A minibinder against an Actinoplanes ricin-type lectin

The target was a ricin-type beta-trefoil lectin protein from Actinoplanes, possibly a single domain of it. All structures and binding outcomes described here were computed, and none was measured.

Target sequence: MNSWSKLRKWAAMTVIATIAVLVQPPQAAQAAVRWRIENYYYAGRCADGNSGAGGQAYIWSCVRATNQYFYFEPIEGYWRMRNVKTGLCLGSNGTAGFSPIYNLPCDGNWATHWAMHLMTSSGGRDYYTIQPRYLPAFTNCFTPSGGTNGVGLFMDTCVSEPDYWTWYQV

Starting design, a 76-residue minibinder: MITFDQYMQLIVEKGLPPGHYYLFNPNASDEENKKEAEKIIKIARRNFKLVGLSKEDQEYLIKELKEYWEEARKKK

The two are predicted to dock like this:
Amino acid sequence: MNSWSKLRKWAAMTVIATIAVLVQPPQAAQAAVRWRIENYYYAGRCADGNSGAGGQAYIWSCVRATNQYFYFEPIEGYWRMRNVKTGLCLGSNGTAGFSPIYNLPCDGNWATHWAMHLMTSSGGRDYYTIQPRYLPAFTNCFTPSGGTNGVGLFMDTCVSEPDYWTWYQV
Amino acid sequence: MITFDQYMQLIVEKGLPPGHYYLFNPNASDEENKKEAEKIIKIARRNFKLVGLSKEDQEYLIKELKEYWEEARKKK
């Protein structure tokens, strides 16, 4: 066998990998589904990334604004939450309580990789905790520091219902 | 056999709610964890059907979830 037939096998495998990528671009190109992330305990408050690059994410009254909309992207068995307005991902590297959630670049860093563990279902909605990839389960959960507009999002000890979130299409 | 990553891509393509079903709360009793696992398996089966998995792939993923919970319970 000569080098040309190796190149054709490589091209065919590349085409297969490209086809797998092309089969996935409709999902990427679309971006399709945009999600709002609403707190269970503080009903009517949504995760908000309008603080921009390096800023802390926060909660705000749920409104029709792209800074409250997220794409959920599969990555290495986890999820990234990419903000529709800014293109940035929710992330943290903290291990201590009250570790802030920031708007970070959506890269391969585990800081932006989340396990969203289904906890229960009630009233037609599913409720999840959002936990970091890099810590054991139930070490830290997404939580707001309170229920008023503009309070920051943190990772803090997983305790109860302020740690629960639901998401729905927008 | 389907992987969970492949399943996640199907969830995205179908516009279904993202998430994980590998729940084990180490701070809850074994009885509470068992009750919640039964509820979560029902939700997982619904979503496996909605993304169009074969019966074989559905049962494979359910088996993987049950094995995860047995391992997590033993480590508690």
């Amino acid at each position: 066998m000569n080098s040309w037939s190796k190149l054709r096998k490589w091209a065919a495998m590349t085409v297969i990998a490209t086809i797998a990528v092309l089969v996935q671009p409709p999902q990427a190109a679309q971006a399709a589904v945009r999600w709002r992330i609403e707190n269970y305990y503080y009903a009517g408050r949504c995760a908000d990334g309008n603080s921009g690059a390096g800023g802390q994410a926060y909660i705000w009254s749920c409104v029709r604004a792209t800074n409250q909309y997220f794409y959920f992207e599969p990555i290495e068995g986890y999820w990234r939450m990419r903000n529709v307005k800014t293109g940035l991902c929710l992330g943290s590297n903290g291990t201590a309580g009250f570790s802030p959630i920031y708007n970070l670049p959506c890269d391969g860093n585990w800081a932006t990789h989340w396990a969203m563990h289904l906890m229960t279902s009630s009233g037609g909605r599913d409720y999840y905790t959002i936990q970091p990839r890099y810590l054991p389960a139930f070490t830290n959960c997404f939580t707001p520091s309170g229920g008023t507009n503009g309070v920051g999002l943190f990772m803090d000890t997983c305790v109860s219902e302020p740690d629960y979130w639901t998401w729905y299409q927008v | 056999m389907i992987t969970f990553d492949q399943y996640m891509q199907l969830i995205v393509e179908k516009g279904l709610p993202p998430g994980h079903y590998y729940l084990f709360n180490p701070n809850a009793s074994d009885e509470e964890n068992k009750k919640e696992a039964e509820k979560i398996i029902k939700i997982a089966r619904r979503n496996f059907k909605l993304v169009g998995l074969s019966k074989e792939d559905q049962e494979y993923l359910i088996k993987e979830l049950k094995e995860y919970w047995e391992e997590a319970r033993k480590k508690k």

The starting design met the target with two helices and the loop between them. Binder M8, I11 and V12 in helix 1 gathered around target W79. In the loop, binder P18 lay against target W35, F72 and W79, binder H20 paired backbones with target M116, and binder L23 and N25 reached target F138. From helix 2, binder I43 touched target L118, and binder R46 formed a salt bridge with target D126. All mutations were in the binder, and each variant was compared with the working design, the best up to that point.

1. M8S shortened a helix 1 methionine that lay across target P74, G77, Y78 and W79. The variant was predicted to bind more weakly. Serine reached only P74, suggesting that this patch needed a longer, nonpolar side chain.

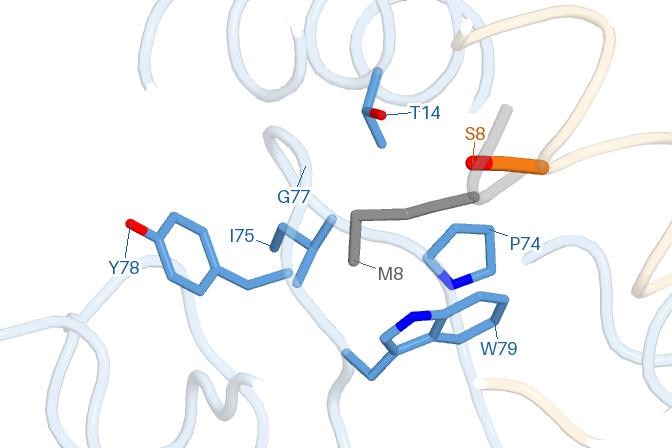
M8S is shown with the old side chain in gray, the new one in orange, and target residues, including P74, G77, Y78 and W79, in blue. Dashes in these pictures mark polar contacts in a single prediction; only those that persist from model to model count as bonds in the text.

2. E13Q and L16W changed residues that grazed target Q27 and W35, respectively. The pair was computed to be highly unfavorable. The model could not place this binder reliably, so no contacts could be used to explain the result.

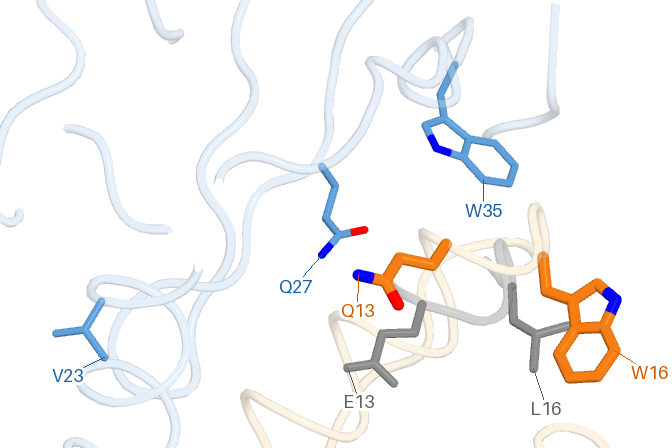
E13Q and L16W are shown with target V23, Q27 and W35.

3. F4W altered a helix 1 residue with no lasting target contact, while I43K replaced the isoleucine against target L118. The variant was predicted to bind more tightly and became the working design. Binder K43 still touched L118 and added a salt bridge to target D126. The pose shifted, and binder Y22 met target H117. Lysine plausibly suited this site by combining a hydrocarbon stem with a charged tip, although binder W4, still off the interface, may have contributed.

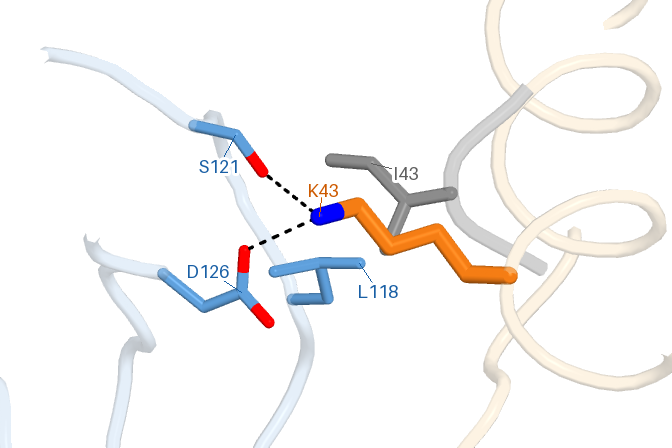
I43K is shown with target L118, S121 and D126.

4. Q6M in helix 1 and E71L in helix 3 made two polar residues hydrophobic, neither of them in steady contact with the target. Together they were predicted to diminish binding greatly. The new residues also stayed clear of the interface, leaving the loss unexplained.

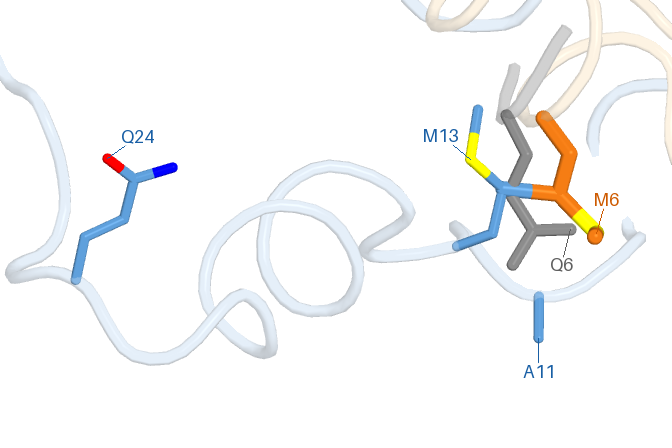
Q6M is shown with target A11, M13 and Q24.

5. K39R replaced a helix 2 lysine that had no regular partner on the target. The mutation was computed to be unfavorable. Arginine lay against target L118 and hydrogen-bonded to its backbone, and binder L23 gained target A115. However, binder Y22 left target H117 and binder P26 left target F138, losses that may have outweighed the gains.

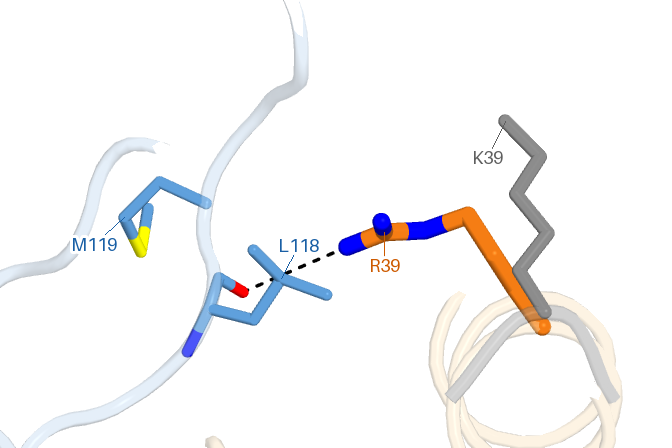
K39R is shown with target L118 and M119.

6. H20P, Y21H, F24Y and N27K changed the loop. Binder H20 had hydrogen-bonded to the backbone of target G77 and M116. Binder Y21 had no stable contact, while F24 brushed target H117 and F138, and N27 brushed the latter. The combination was predicted to boost binding and was carried forward. In a shifted pose, binder H21 took over the bonds to G77 and M116, leaving binder P20 only lightly engaged. The backbones of binder H21 and L23 bonded to target H117, and binder K27 bonded to the backbone of target F138. Binder Y24 stayed peripheral, and G19 lost its bond to target W79. The extended hydrogen bonding probably helped, but no single mutation could be credited.

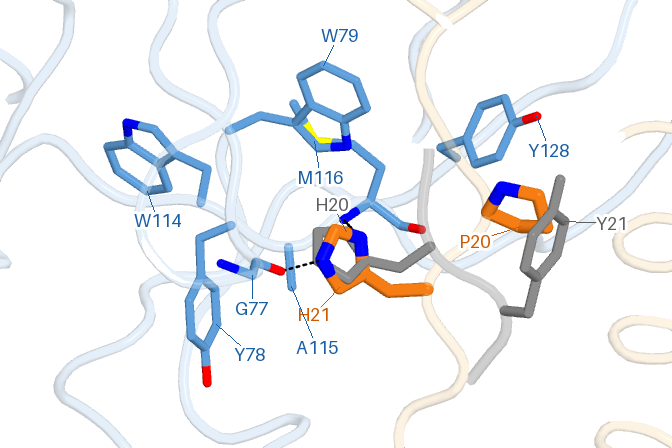
H20P and Y21H are shown with target G77, W79, A115, M116 and Y128.

7. D5K reversed the charge of a helix 1 residue bonded to the backbone of target E76 and G77, and Y24F removed a hydroxyl near target A137 and F138. By the model, this variant was far less likely to bind. Binder F24 remained marginal, while K5 made no steady contact. A likely cause was that lysine, unlike aspartate, cannot accept hydrogen bonds with its charged side chain.

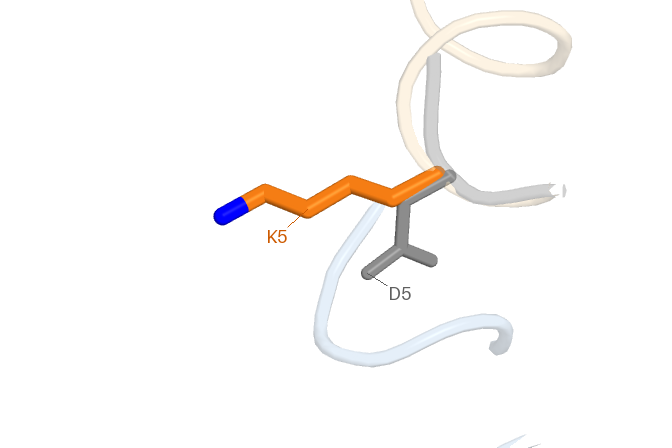
D5K is shown with the old binder laid onto the new pose and no target residue near enough to draw.

8. N25D put a charge on a loop residue resting against target F138. It was predicted to be damaging. The contact persisted, and binder H21 gained target Y78, so the cost may have come from holding a carboxylate beside a nonpolar ring.

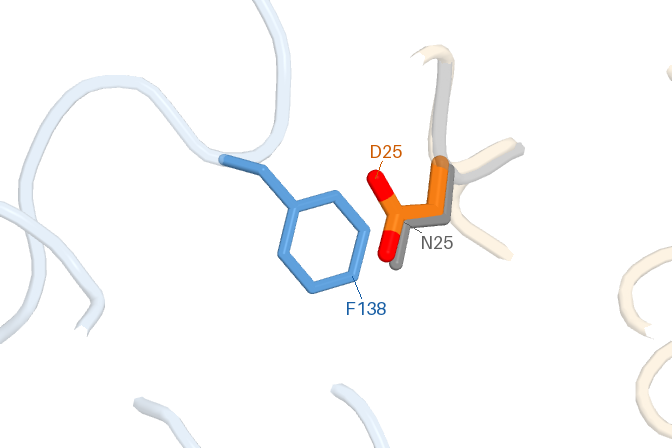
N25D is shown with target F138, the old binder laid onto the new pose.

9. L16R replaced a leucine that skimmed target W35, and Y22F altered the tyrosine against target H117. Predicted binding was much weaker. Binder R16 still only skimmed W35, and binder F22 lost H117. Binder I11, V12 and K27 also lost contacts with target W79, P74 and F138, respectively, suggesting that one or both mutations unsettled the wider interface.

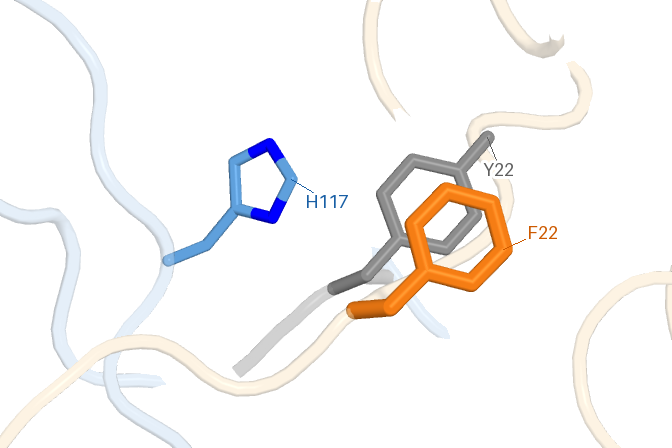
Y22F is shown with target H117.

10. P18I and P20E removed two loop prolines. The first had nestled among target W35, F72, W79 and W167, and the second had lightly touched target M116, L118 and Y128. The pair was computed to be strongly unfavorable. Binder I18 kept the aromatic neighbors but lost the backbone hydrogen bond to W167, and binder E20 made little contact. Binder I11 and P17 parted from target W79 and W35, respectively. Proline rigidity may have been holding the loop in shape.

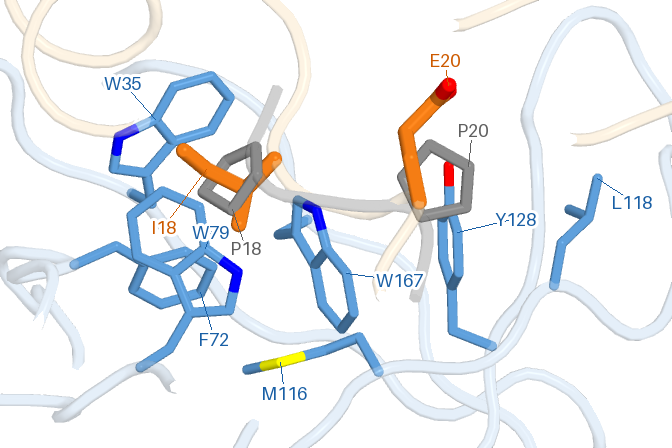
P18I and P20E are shown with target W35, F72, W79, Y128 and W167.

11. L16V, P18W, G19L and K43E came together. Binder L16 and G19 had grazed target W35 and W79, respectively, binder P18 had occupied the aromatic cluster, and binder K43 had paired with target D126. The set was predicted to be severely damaging. Binder V16 stayed marginal, W18 left the cluster, and L19 moved in. Binder H21 lost its backbone pairing with target M116, and binder E43 faced the like charge of D126. Both excess bulk and repulsion could have contributed.

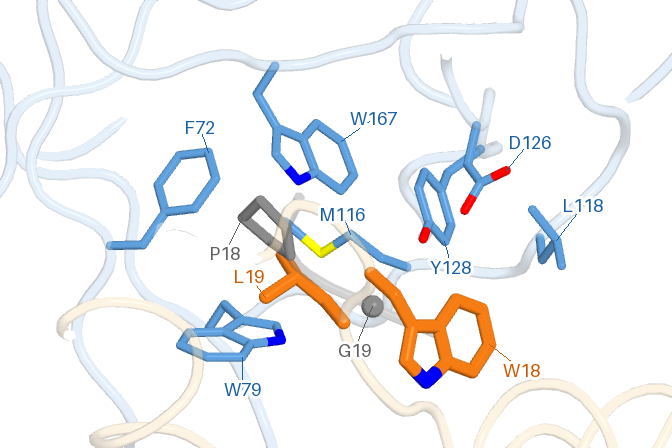
P18W and G19L are shown with target F72, W79, D126, Y128 and W167, the old binder laid onto the new pose.

12. V12Y enlarged a helix 1 valine seated against target P74 and W79. The mutation was predicted to diminish binding. Tyrosine touched target F72, E73 and P74 but not W79, and binder M8 lost P74. The ring was probably too large for the space that valine had filled.

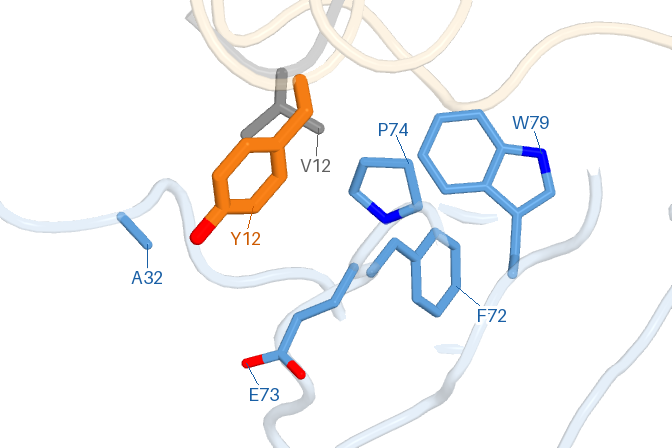
V12Y is shown with target F72, E73, P74 and W79.

13. D5Q and M8L changed residues facing the target's P74 to W79 stretch, while Y22S replaced the ring on target H117 and Y24I the ring near target A137 and F138. The variant was predicted to bind far more weakly. Binder Q5 still bonded to the target backbone, but L8 missed target Y78 and binder S22 lost H117. Hydrogen bonds from binder L23 to H117 and from binder K27 to F138 also disappeared. A loosened loop may explain part of the decline.

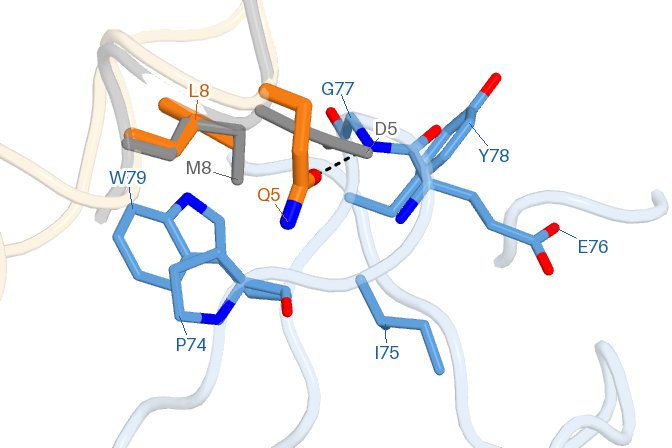
D5Q and M8L are shown with target P74 through W79.

14. Y24I alone replaced the tyrosine at the fringe of target A137 and F138. It was computed to be unfavorable. Isoleucine touched them just as lightly, so the contacts offered no explanation. The larger loss in variant 13 implied a further cost from the other mutations there.

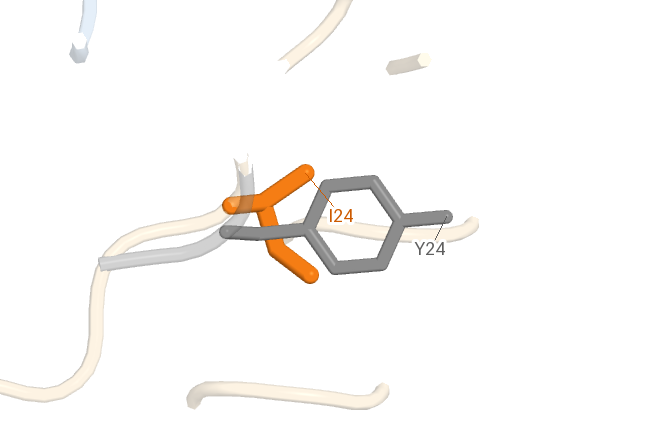
Y24I is shown with no target residue near enough to draw.

15. A44I enlarged a helix 2 alanine that had no steady contact with the target. It was predicted to be advantageous and joined the working design. Isoleucine did not engage the target either. Better packing within the binder was a possibility, but the interface did not reveal the cause.

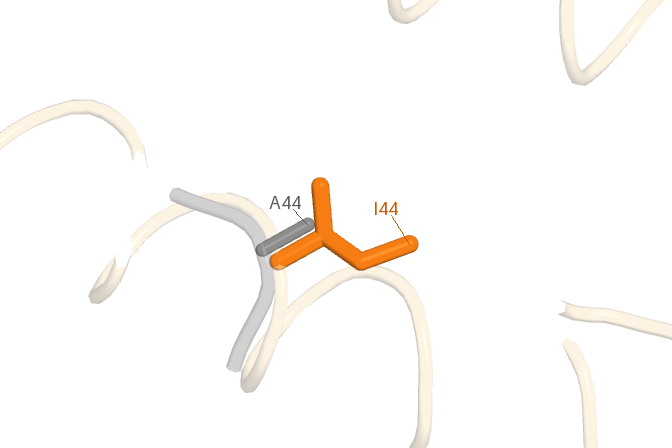
A44I is shown with no target residue within drawing range.

16. W4F and L50A changed residues away from the interface, K27N replaced the lysine bonded to target F138, and I40R replaced a helix 2 isoleucine against target H117 and L118. By the model, the variant was less likely to bind. In a shifted pose, binder F4 brushed target G77, binder A50 stayed clear, and N27 lacked the bond to F138. Binder R40 traded packing for a hydrogen bond to H117, which binder Y22 no longer touched. The new bond apparently did not make up for these losses.

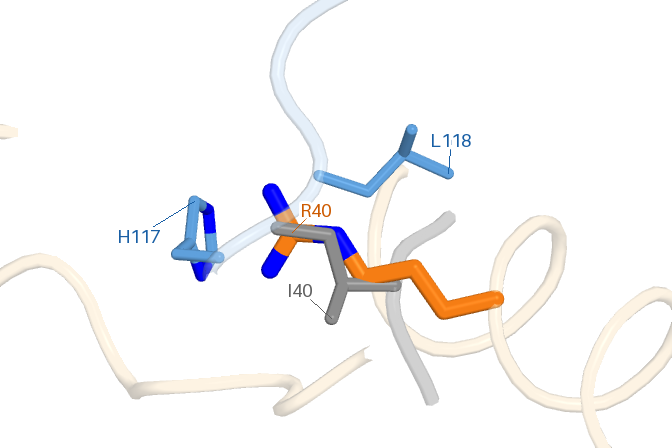
I40R is shown with target H117 and L118.

The best design was variant 15, carrying F4W, H20P, Y21H, F24Y, N27K, I43K and A44I. It was predicted to bind far more tightly than the starting design, with a confidently modelled interface.

Final sequence: MITWDQYMQLIVEKGLPPGPHYLYNPKASDEENKKEAEKIIKKIRRNFKLVGLSKEDQEYLIKELKEYWEEARKKK

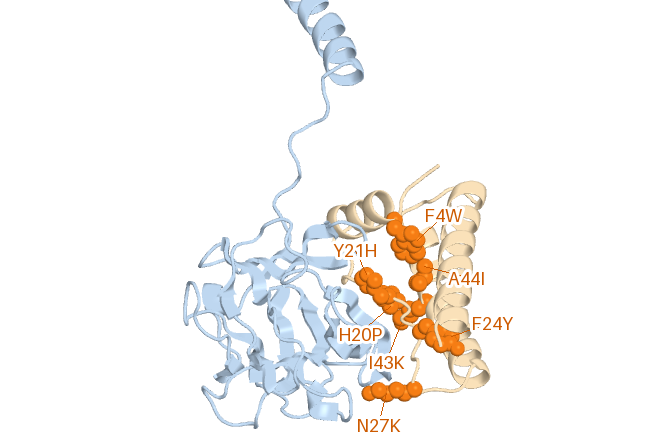
The final complex is shown with the target in pale blue, the binder in pale orange, and side chains that differ from the start as orange spheres.

The predictions favored closely fitted nonpolar side chains around target W79: binder M8, I11 and a compact V12, with P18 in the aromatic cluster. They also favored hydrogen bonds to the target backbone, from binder D5 to target E76 and G77, binder H21 to target G77 and M116, and binder K27 to target F138. Binder Y22, L23 and I40 supplied packing around target H117, neutral binder N25 suited target F138, and positive binder K43 complemented target D126. Away from the main contacts, the model preferred tyrosine to isoleucine at binder position 24 and isoleucine to alanine at 44. Single mutations in the binder argued against serine at 8, tyrosine at 12, aspartate at 25 and arginine at 39. Combined mutations argued, less specifically, against positive charge at 5, negative charge at 43, added bulk at 18 and 19, and loss of the tyrosine at 22.